Side-chain choices for a minibinder against Synechocystis NusG

The binding site on NusG, a transcription termination/antitermination protein from Synechocystis sp., poses a problem of mixed chemistry. Aromatic and aliphatic side chains on its strands and loops lie beside charged residues and exposed backbone. A binder has to cover the greasy surface while leaving the polar groups either a partner or access to water.

Target sequence: MSFTDDQSPVAEQNKKTPSEGHWFAVQVASGCEKRVKLNLEQRIHTLDVADRILQVEIPKTPIVKIRKDGARVQGEEKIFPGYVLIRMIMDDDAWQVVKNTPHVINFVGSEQKRHYGRGRGHVLPMPLSHGEVERIFRHVDEQEPVVKIDMEIGDHIMVLSGPFKDFEGDVIEVSPERSKLKALLSIFGRETPVELEFTQVEKQN

The starting design is a helical minibinder of 64 residues: SLREREEREIDDLLRQLPDPGQAKVVGMAVEEAPDSRAVRQLLLGYLRNAVREAREEEARRRRQ

Predicted complex (target, then binder):
């Protein structure tokens, strides 16, 4: 039996009143993002800092993986593996709660002389605006799942980045396990086979 | 300028990222992010670590 209902009053309150605080990015040990989020959410309640640490999020986007056997598996991909976003009002107490959470490494920020009330040479956390973070989350929430991993031989594509940006061509080989493809690009009137990554191309239908 | 150097480094690191699916995800986030130093620092921190880890993993495989 599950002993916990997912009825976190802190999470509901914080989502209803998003006007306070700033977003900060926090580096965590690789693979520990969910563990840090859950532990920090518990510590927020236990240490009575819910008025300062308002929201903890792991930014993710939906994806569709296509296995070698052709099976489509829905999932999520972390946008910044090893990072967690925290909406908080920065003060010494809140900083300490985050920093002392197991597997937290440090806040993202500029390397500057200490001017914040404690210790020596710390990274000065740099806040992200609500608008910056909201656009990241909104873009992810509003997008169809990422489908570039479903490229097929014969698809017409356009290159979006890299040295072959703006060229078009047809896919001739797909390596789903490596997330790469080969395409015949039309370069100065010559078809040239080029290896591209799924993220560098856009399917044209 | 500092902004231009950071933007160039972000672009260079994105090209070095070994997982094209992850590069696509990060690239979408970069394209939508506003032009701020804080977002660039997040991207640089993430990308520097991701590329370094990929290089260390490749080096470990070669020592095997």
């Amino acid at each position: 039996m599950s002993f916990t209902d997912d009825q976190s009053p802190v999470a509901e309150q914080n989502k209803k009143t998003p006007s306070e605080g700033h977003w900060f990015a926090v580096q965590v040990a690789s693979g520990c993002e969910k563990r840090v989020k859950l532990n920090l959410e518990q510590r927020i309640h236990t240490l009575d800092v819910a008025d300062r640490i308002l929201q903890v999020e792991i930014p993710k986007t939906p994806i569709v993986k296509i296995r070698k056997d052709g099976a489509r598996v829905q999932g999520e991909e972390k946008i910044f593996p090893g990072y967690v976003l925290i909406r908080m009002i920065m003060d010494d107490d809140a900083w300490q709660v985050v920093k002392n959470t197991p597997h937290v490494i440090n806040f993202v920020g500029s390397e500057q002389k200490r001017h914040y009330g404690r210790g020596r040479g710390h990274v000065l956390p740099m806040p992200l605006s609500h608008g910056e973070v909201e656009r990241i989350f909104r873009h992810v929430d509003e997008q169809e799942p990422v489908v570039k991993i479903d490229m097929e031989i014969g698809d017409h594509i356009m290159v979006l980045s890299g040295p072959f940006k703006d060229f078009e061509g047809d896919v001739i080989e797909v390596s789903p396990e490596r997330s790469k493809l080969k395409a015949l690009l039309s370069i100065f009137g010559r078809e040239t086979p080029v290896e591209l990554e799924f993220t560098q191309v856009e399917k044209q239908n | 300028s500092l902004r231009e150097r950071e933007e160039r480094e972000i672009d260079d690191l994105l090209r070095q990222l070994p997982d094209p699916g992850q590069a696509k995800v990060v690239g979408m986030a970069v394209e939508e992010a506003p032009d701020s130093r804080a977002v660039r620092q997040l991207l640089l921190g993430y990308l520097r670590n991701a590329v370094r880890e990929a290089r260390e993993e490749e080096a470990r495989r070669r020592r095997q």

All structures and binding effects described here come from computation, and none has been measured. Each mutant is made from the parent, meaning the best design so far, and is compared with it. Mutations are always in the binder, which meets the target mainly through helix 2, helix 3 and the loop between them.

G45L puts a leucine on helix 3, where the glycine hydrogen-bonds through its backbone to target Y83. The binder bearing G45L is predicted to underperform the parent and is set aside. The model cannot place it reliably on the target, so there are no new contacts to interpret. One possibility is that leucine crowds the spot where the helix approaches the tyrosine.

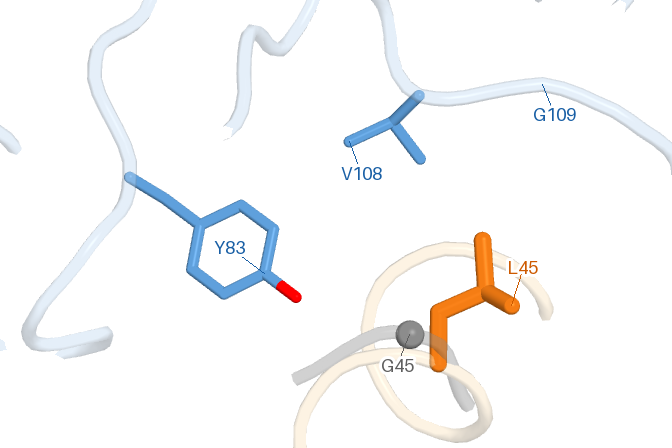
G45L beside target Y83, V108 and G109, with the old side chain in gray, the new one in orange and target residues in blue. These views use one predicted model apiece and draw its polar contacts as dashes; some don't hold up in repeat predictions, and the text doesn't count them.

A38Y replaces a helix 3 alanine that rests against target M126 and L128. Modelled with the target, this variant is seemingly a much weaker binder, and the parent stays. No dependable arrangement of the complex emerges here either. A phenol ring is probably hard to fit where a methyl group already reaches the target.

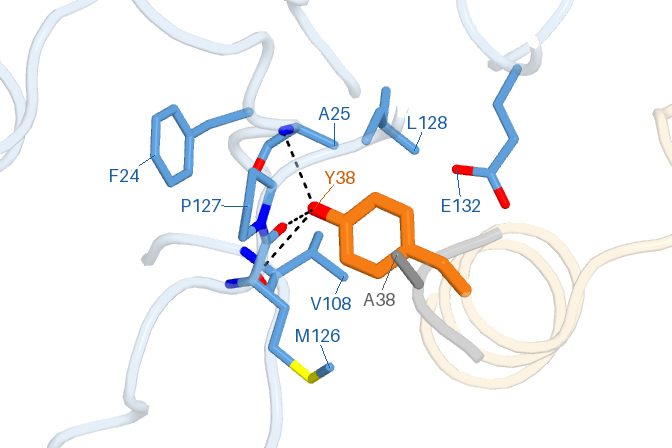
A38Y among target residues including F24, A25, V108, M126 and L128.

M28R+G45S changes both interface helices. Binder M28, on helix 2, lies against target H139, while G45 has its backbone hydrogen bond to target Y83. With this pair, predicted affinity increases greatly, and the mutant becomes the parent. R28 forms a salt bridge with target E142, hydrogen-bonds to the backbone of E144 and touches V146. S45 keeps the backbone bond, adds a further hydrogen bond to target Y83 and fits against Y83 and V108. A close approach of like charges, binder D19 and target E77, also disappears. Both new side chains plausibly help by finding polar partners, but their contributions cannot be separated.

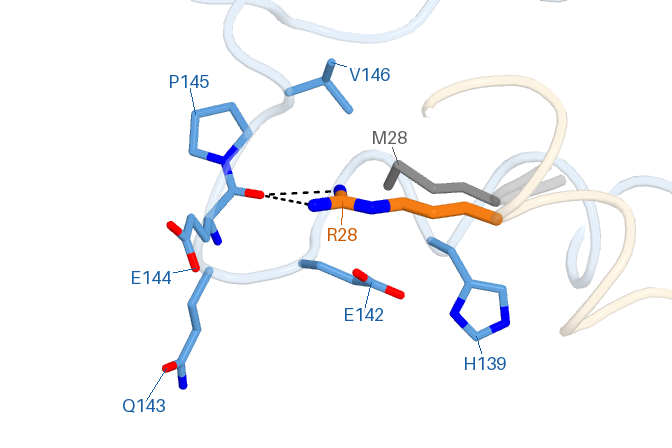
M28R with target H139 and the stretch from E142 to V146.

L42I+N49S alters helix 3. Binder L42 nestles against target A25, F80 and Y83, whereas N49 only grazes target Q27 and Y83. The pair greatly weakens computed binding and is dropped. I42 still meets target A25, but contacts V108 and L128 in place of the aromatic rings, and S49 remains marginal. Binder S45 also loses its packing against target Y83. Isoleucine branches closer to the backbone than leucine and may be the wrong shape to reach those rings, although an effect of N49S cannot be excluded.

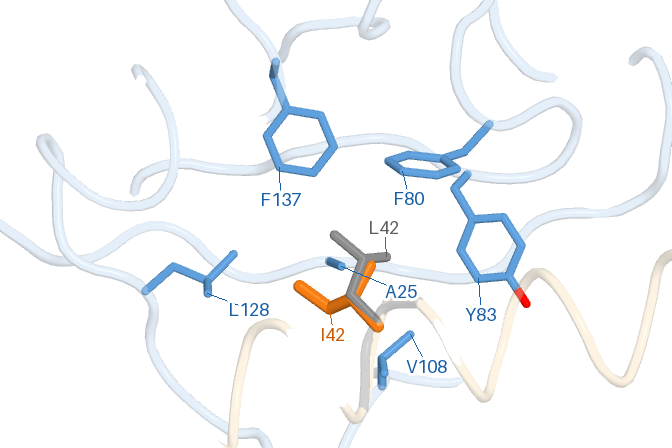
L42I with target A25, F80, Y83, V108 and L128.

V26M lengthens a helix 2 residue that just brushes target I79 and F80. The prediction makes V26M a heavy loser for binding, so valine stays. The methionine does reach target F80, but the binder shifts, and its Q22 loses hydrogen bonds to the backbone of target K78 and I79 along with contact to P81. The longer side chain seems to gain its contact by displacing the helix, a cost that a new salt bridge from binder K24 to target E202 apparently does not repay.

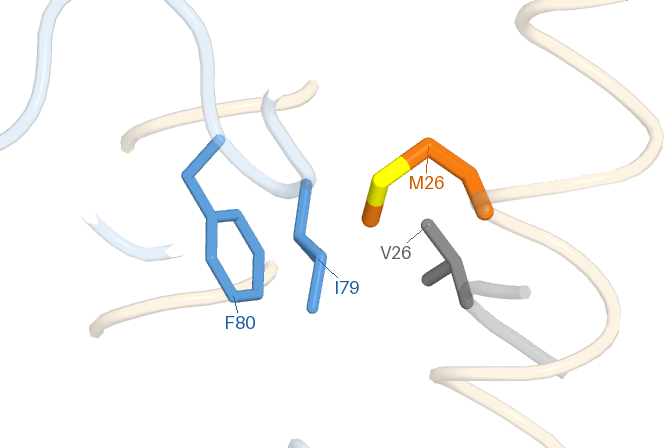
V26M beside target I79 and F80.

Q22D+R37P replaces the helix 2 glutamine that bonds to the backbone of target K78 and I79 and leans on P81, together with a helix 3 arginine that touches target M126. The binder bearing both is predicted to perform like the parent, which is retained. D22 pairs with target K148 but also sits near the like charge of E77, and P37 hardly reaches target M126. The binder moves, bringing its P18, D19 and P20 onto target I153. Gains and losses may roughly cancel in this different arrangement.

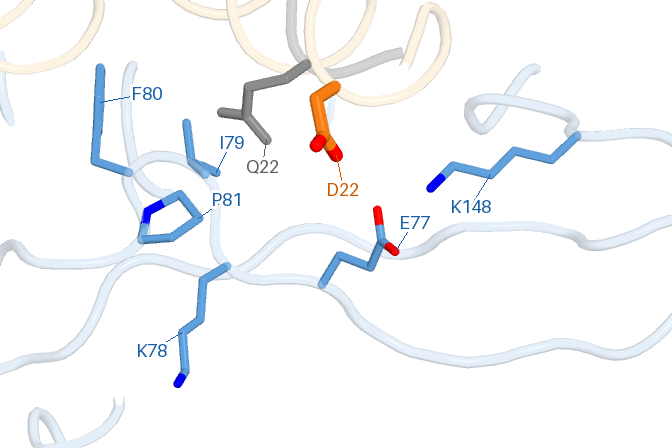
Q22D with target E77, K78, I79, P81 and K148.

S45Y enlarges the serine that hydrogen-bonds to target Y83 and sits against Y83 and V108. In the modelled complex, this variant appears to be a weaker binder, and it is not kept. Y45 still touches both residues and hydrogen-bonds to target Q27, but the serine's bonds to Y83 are gone. Binder L42 also comes away from target A25 and F80, which suggests that the ring props helix 3 off the surface.

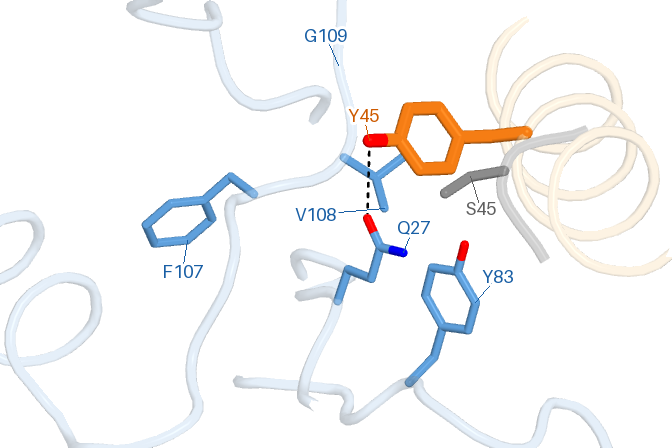
S45Y with target Q27, Y83 and V108.

S45T keeps a hydroxyl at the same position, next to target Y83 and V108, and adds a methyl group. Affinity is expected to decrease slightly, so serine stays. T45 touches target V108 without bonding to Y83, and binder L42 loses contact with target F80. Taken with the leucine and tyrosine results, this suggests that position 45 has little room to spare and that even a small branch disturbs its hydrogen-bond geometry.

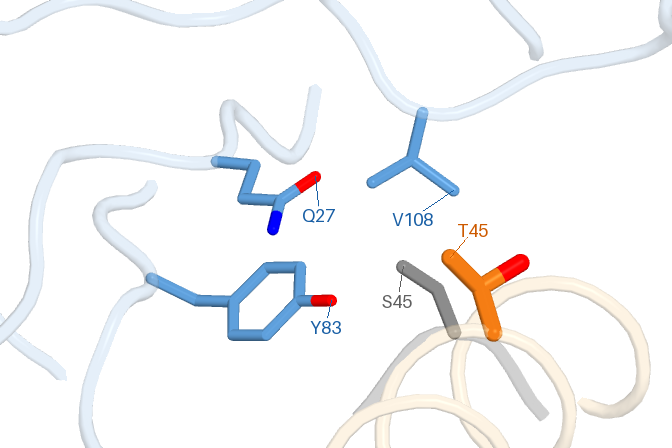
S45T beside target Q27, Y83 and V108.

V25I adds a carbon to a helix 2 valine that, in this parent, contacts target T61, I79 and V146. The mutation strengthens predicted binding and is carried forward. I25 keeps all those neighbours and also reaches target E77. The likely benefit is fuller packing from a side chain that extends valine's shape without giving up its existing contacts.

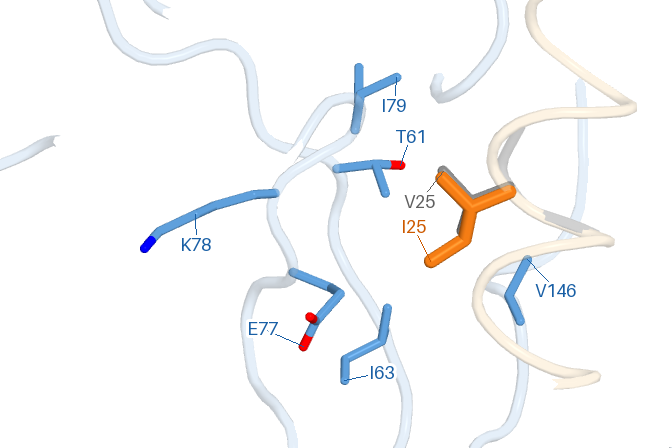
V25I among target T61, I63, E77, I79 and V146.

P34W+R37F introduces aromatic rings around the start of helix 3. Binder P34, in the preceding loop, rests on target E132 and R135, and binder R37 on target M126. The pair counts as neutral for predicted binding and is not adopted. W34 finds no lasting partner, while F37 takes over the contact with target M126. The added hydrophobic area probably brings little because it engages little new target surface.

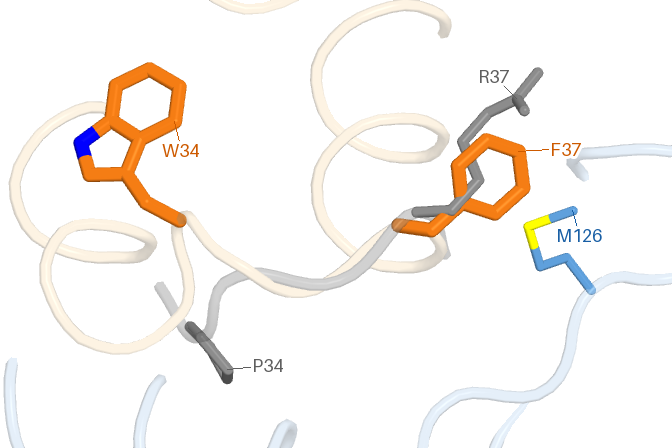
P34W+R37F near target M126, with the old binder laid onto the new pose.

E32A trims a helix 2 glutamate that lies against target H139 and has a backbone hydrogen bond with target R135. The binder bearing E32A slightly outperforms the parent in the prediction and replaces it. Alanine preserves both interactions. Nearby, binder A29 now touches target F80, and binder E31 hydrogen-bonds to target H139. The carboxylate seems dispensable, and removing it may let the helix settle a little closer.

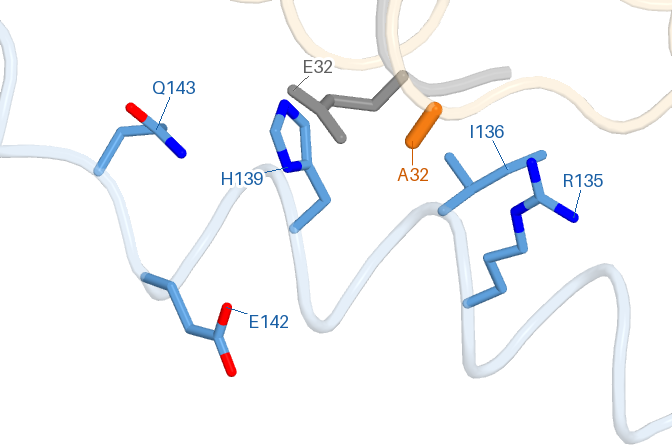
E32A with target R135, I136 and H139.

Q22F+P34W replaces the glutamine that engages the target K78 and I79 backbone and P81, along with the loop proline, which now sits on target E132 and I136. As modelled, this variant looks a far weaker binder, and it is discarded. F22 lies against target E77, I79 and P81, but its ring cannot supply the glutamine's hydrogen bonds. W34 again has no stable contact. Since P34W was tolerated alongside R37F, suspicion falls on F22, which may cover polar backbone without satisfying it. Neither mutation is tested alone, however, and the parent has changed in between.

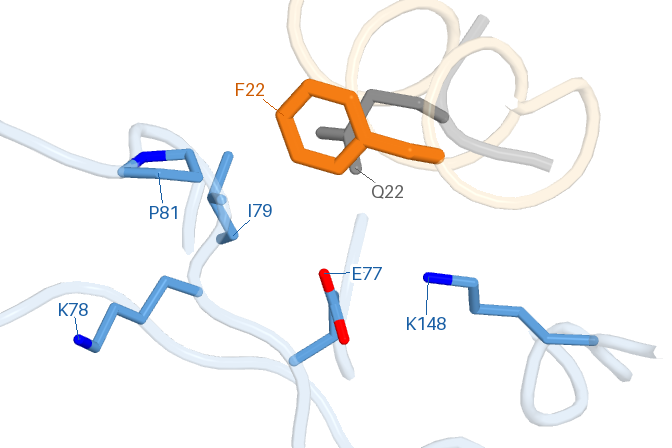
Q22F with target E77, K78, I79 and P81.

A38Y is now made in the current parent, where the alanine still contacts target M126 and L128. Computed affinity decreases, and alanine is retained. This time the tyrosine has a defined position, touching target F24, V108, M126 and L128 and hydrogen-bonding to the backbone of A25 and V108. However, binder A32 loses its bond with target R135, and binder P34 leaves target E132 and I136. The ring apparently fits only at the expense of the adjoining interface, so a residue with richer contacts can still make a poorer design.

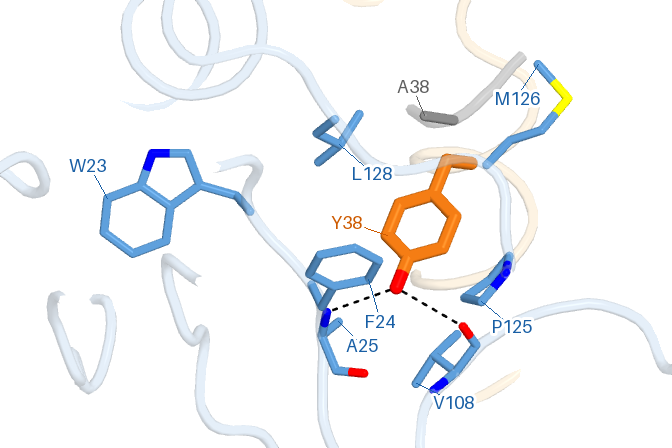
A38Y with target F24, A25, V108, M126 and L128.

Q41Y swaps a helix 3 glutamine that leans on target M126. The mutation leaves predicted binding essentially unchanged, and the parent stands. Y41 keeps that contact and extends to target G109 and S110, while binder A32 loses its backbone bond and P34 its packing. The new contacts may simply offset those given up near the loop.

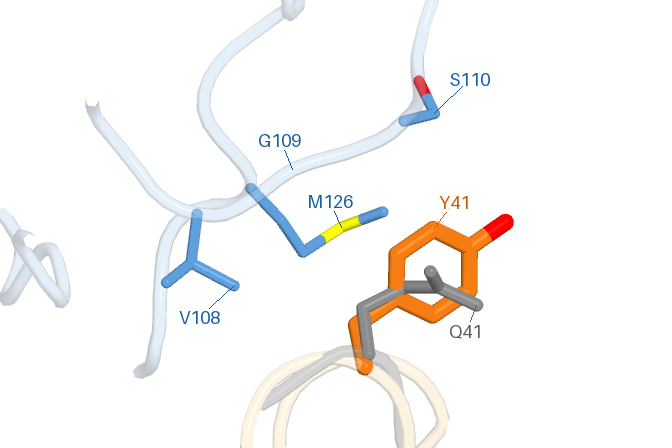
Q41Y beside target V108, G109, S110 and M126.

L43A+A59E changes a helix 3 leucine that touches target F80 and, farther along the helix, an alanine with no persistent target contact. The predicted verdict on binding is neutral, and the pair is not carried forward. A43 scarcely reaches target F80, and E59 stays out of the interface. Leucine 43 may be a minor contributor because other binder residues also cover that ring, though compensation by A59E is not ruled out.

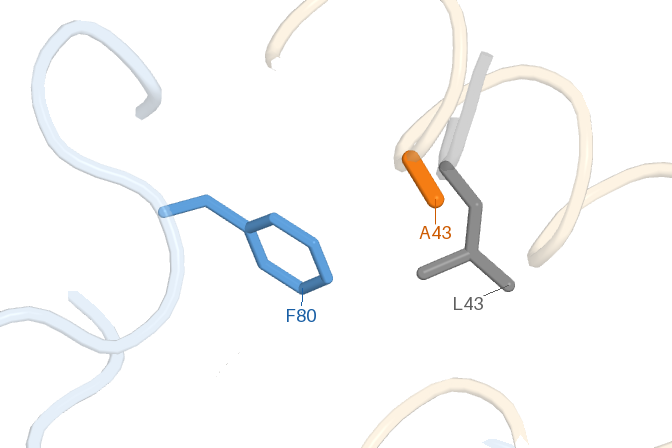
L43A next to target F80.

The best design overall is V25I+M28R+E32A+G45S. It is predicted to bind far better than the starting design, and its interface is modelled with confidence.

Final sequence: SLREREEREIDDLLRQLPDPGQAKIVGRAVEAAPDSRAVRQLLLSYLRNAVREAREEEARRRRQ

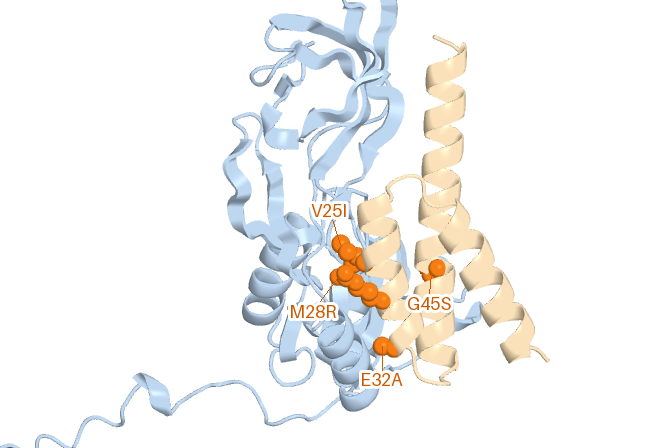
The whole final complex, with the target in pale blue, the binder in pale orange and the side chains of V25I, M28R, E32A and G45S as orange spheres.

The predictions favor a binder whose helix 3 lies close against the target's hydrophobic surface. That means a small residue such as alanine at 38, facing target M126 and L128, and serine at 45 to hydrogen-bond with target Y83. In the best model, leucine at 42 and tyrosine at 46 cover target F80, although position 46 is untested. On helix 2, the predictions favor isoleucine at 25 against target T61 and I79, compact valine at 26 and, slightly, alanine at 32. Glutamine at 22 and arginine at 28 supply hydrogen bonds to exposed target backbone, with support that comes only from paired mutations.

The changes to avoid are added bulk at binder positions 26, 38 and 45 and, less certainly, isoleucine at 42 or phenylalanine at 22. Positions 37, 41 and 43 appear more forgiving, and aromatic rings at 34, 37 or 41 bring no evident gain. Across this site, the models prefer side chains that add packing or a polar partner while leaving the neighbouring contacts in place.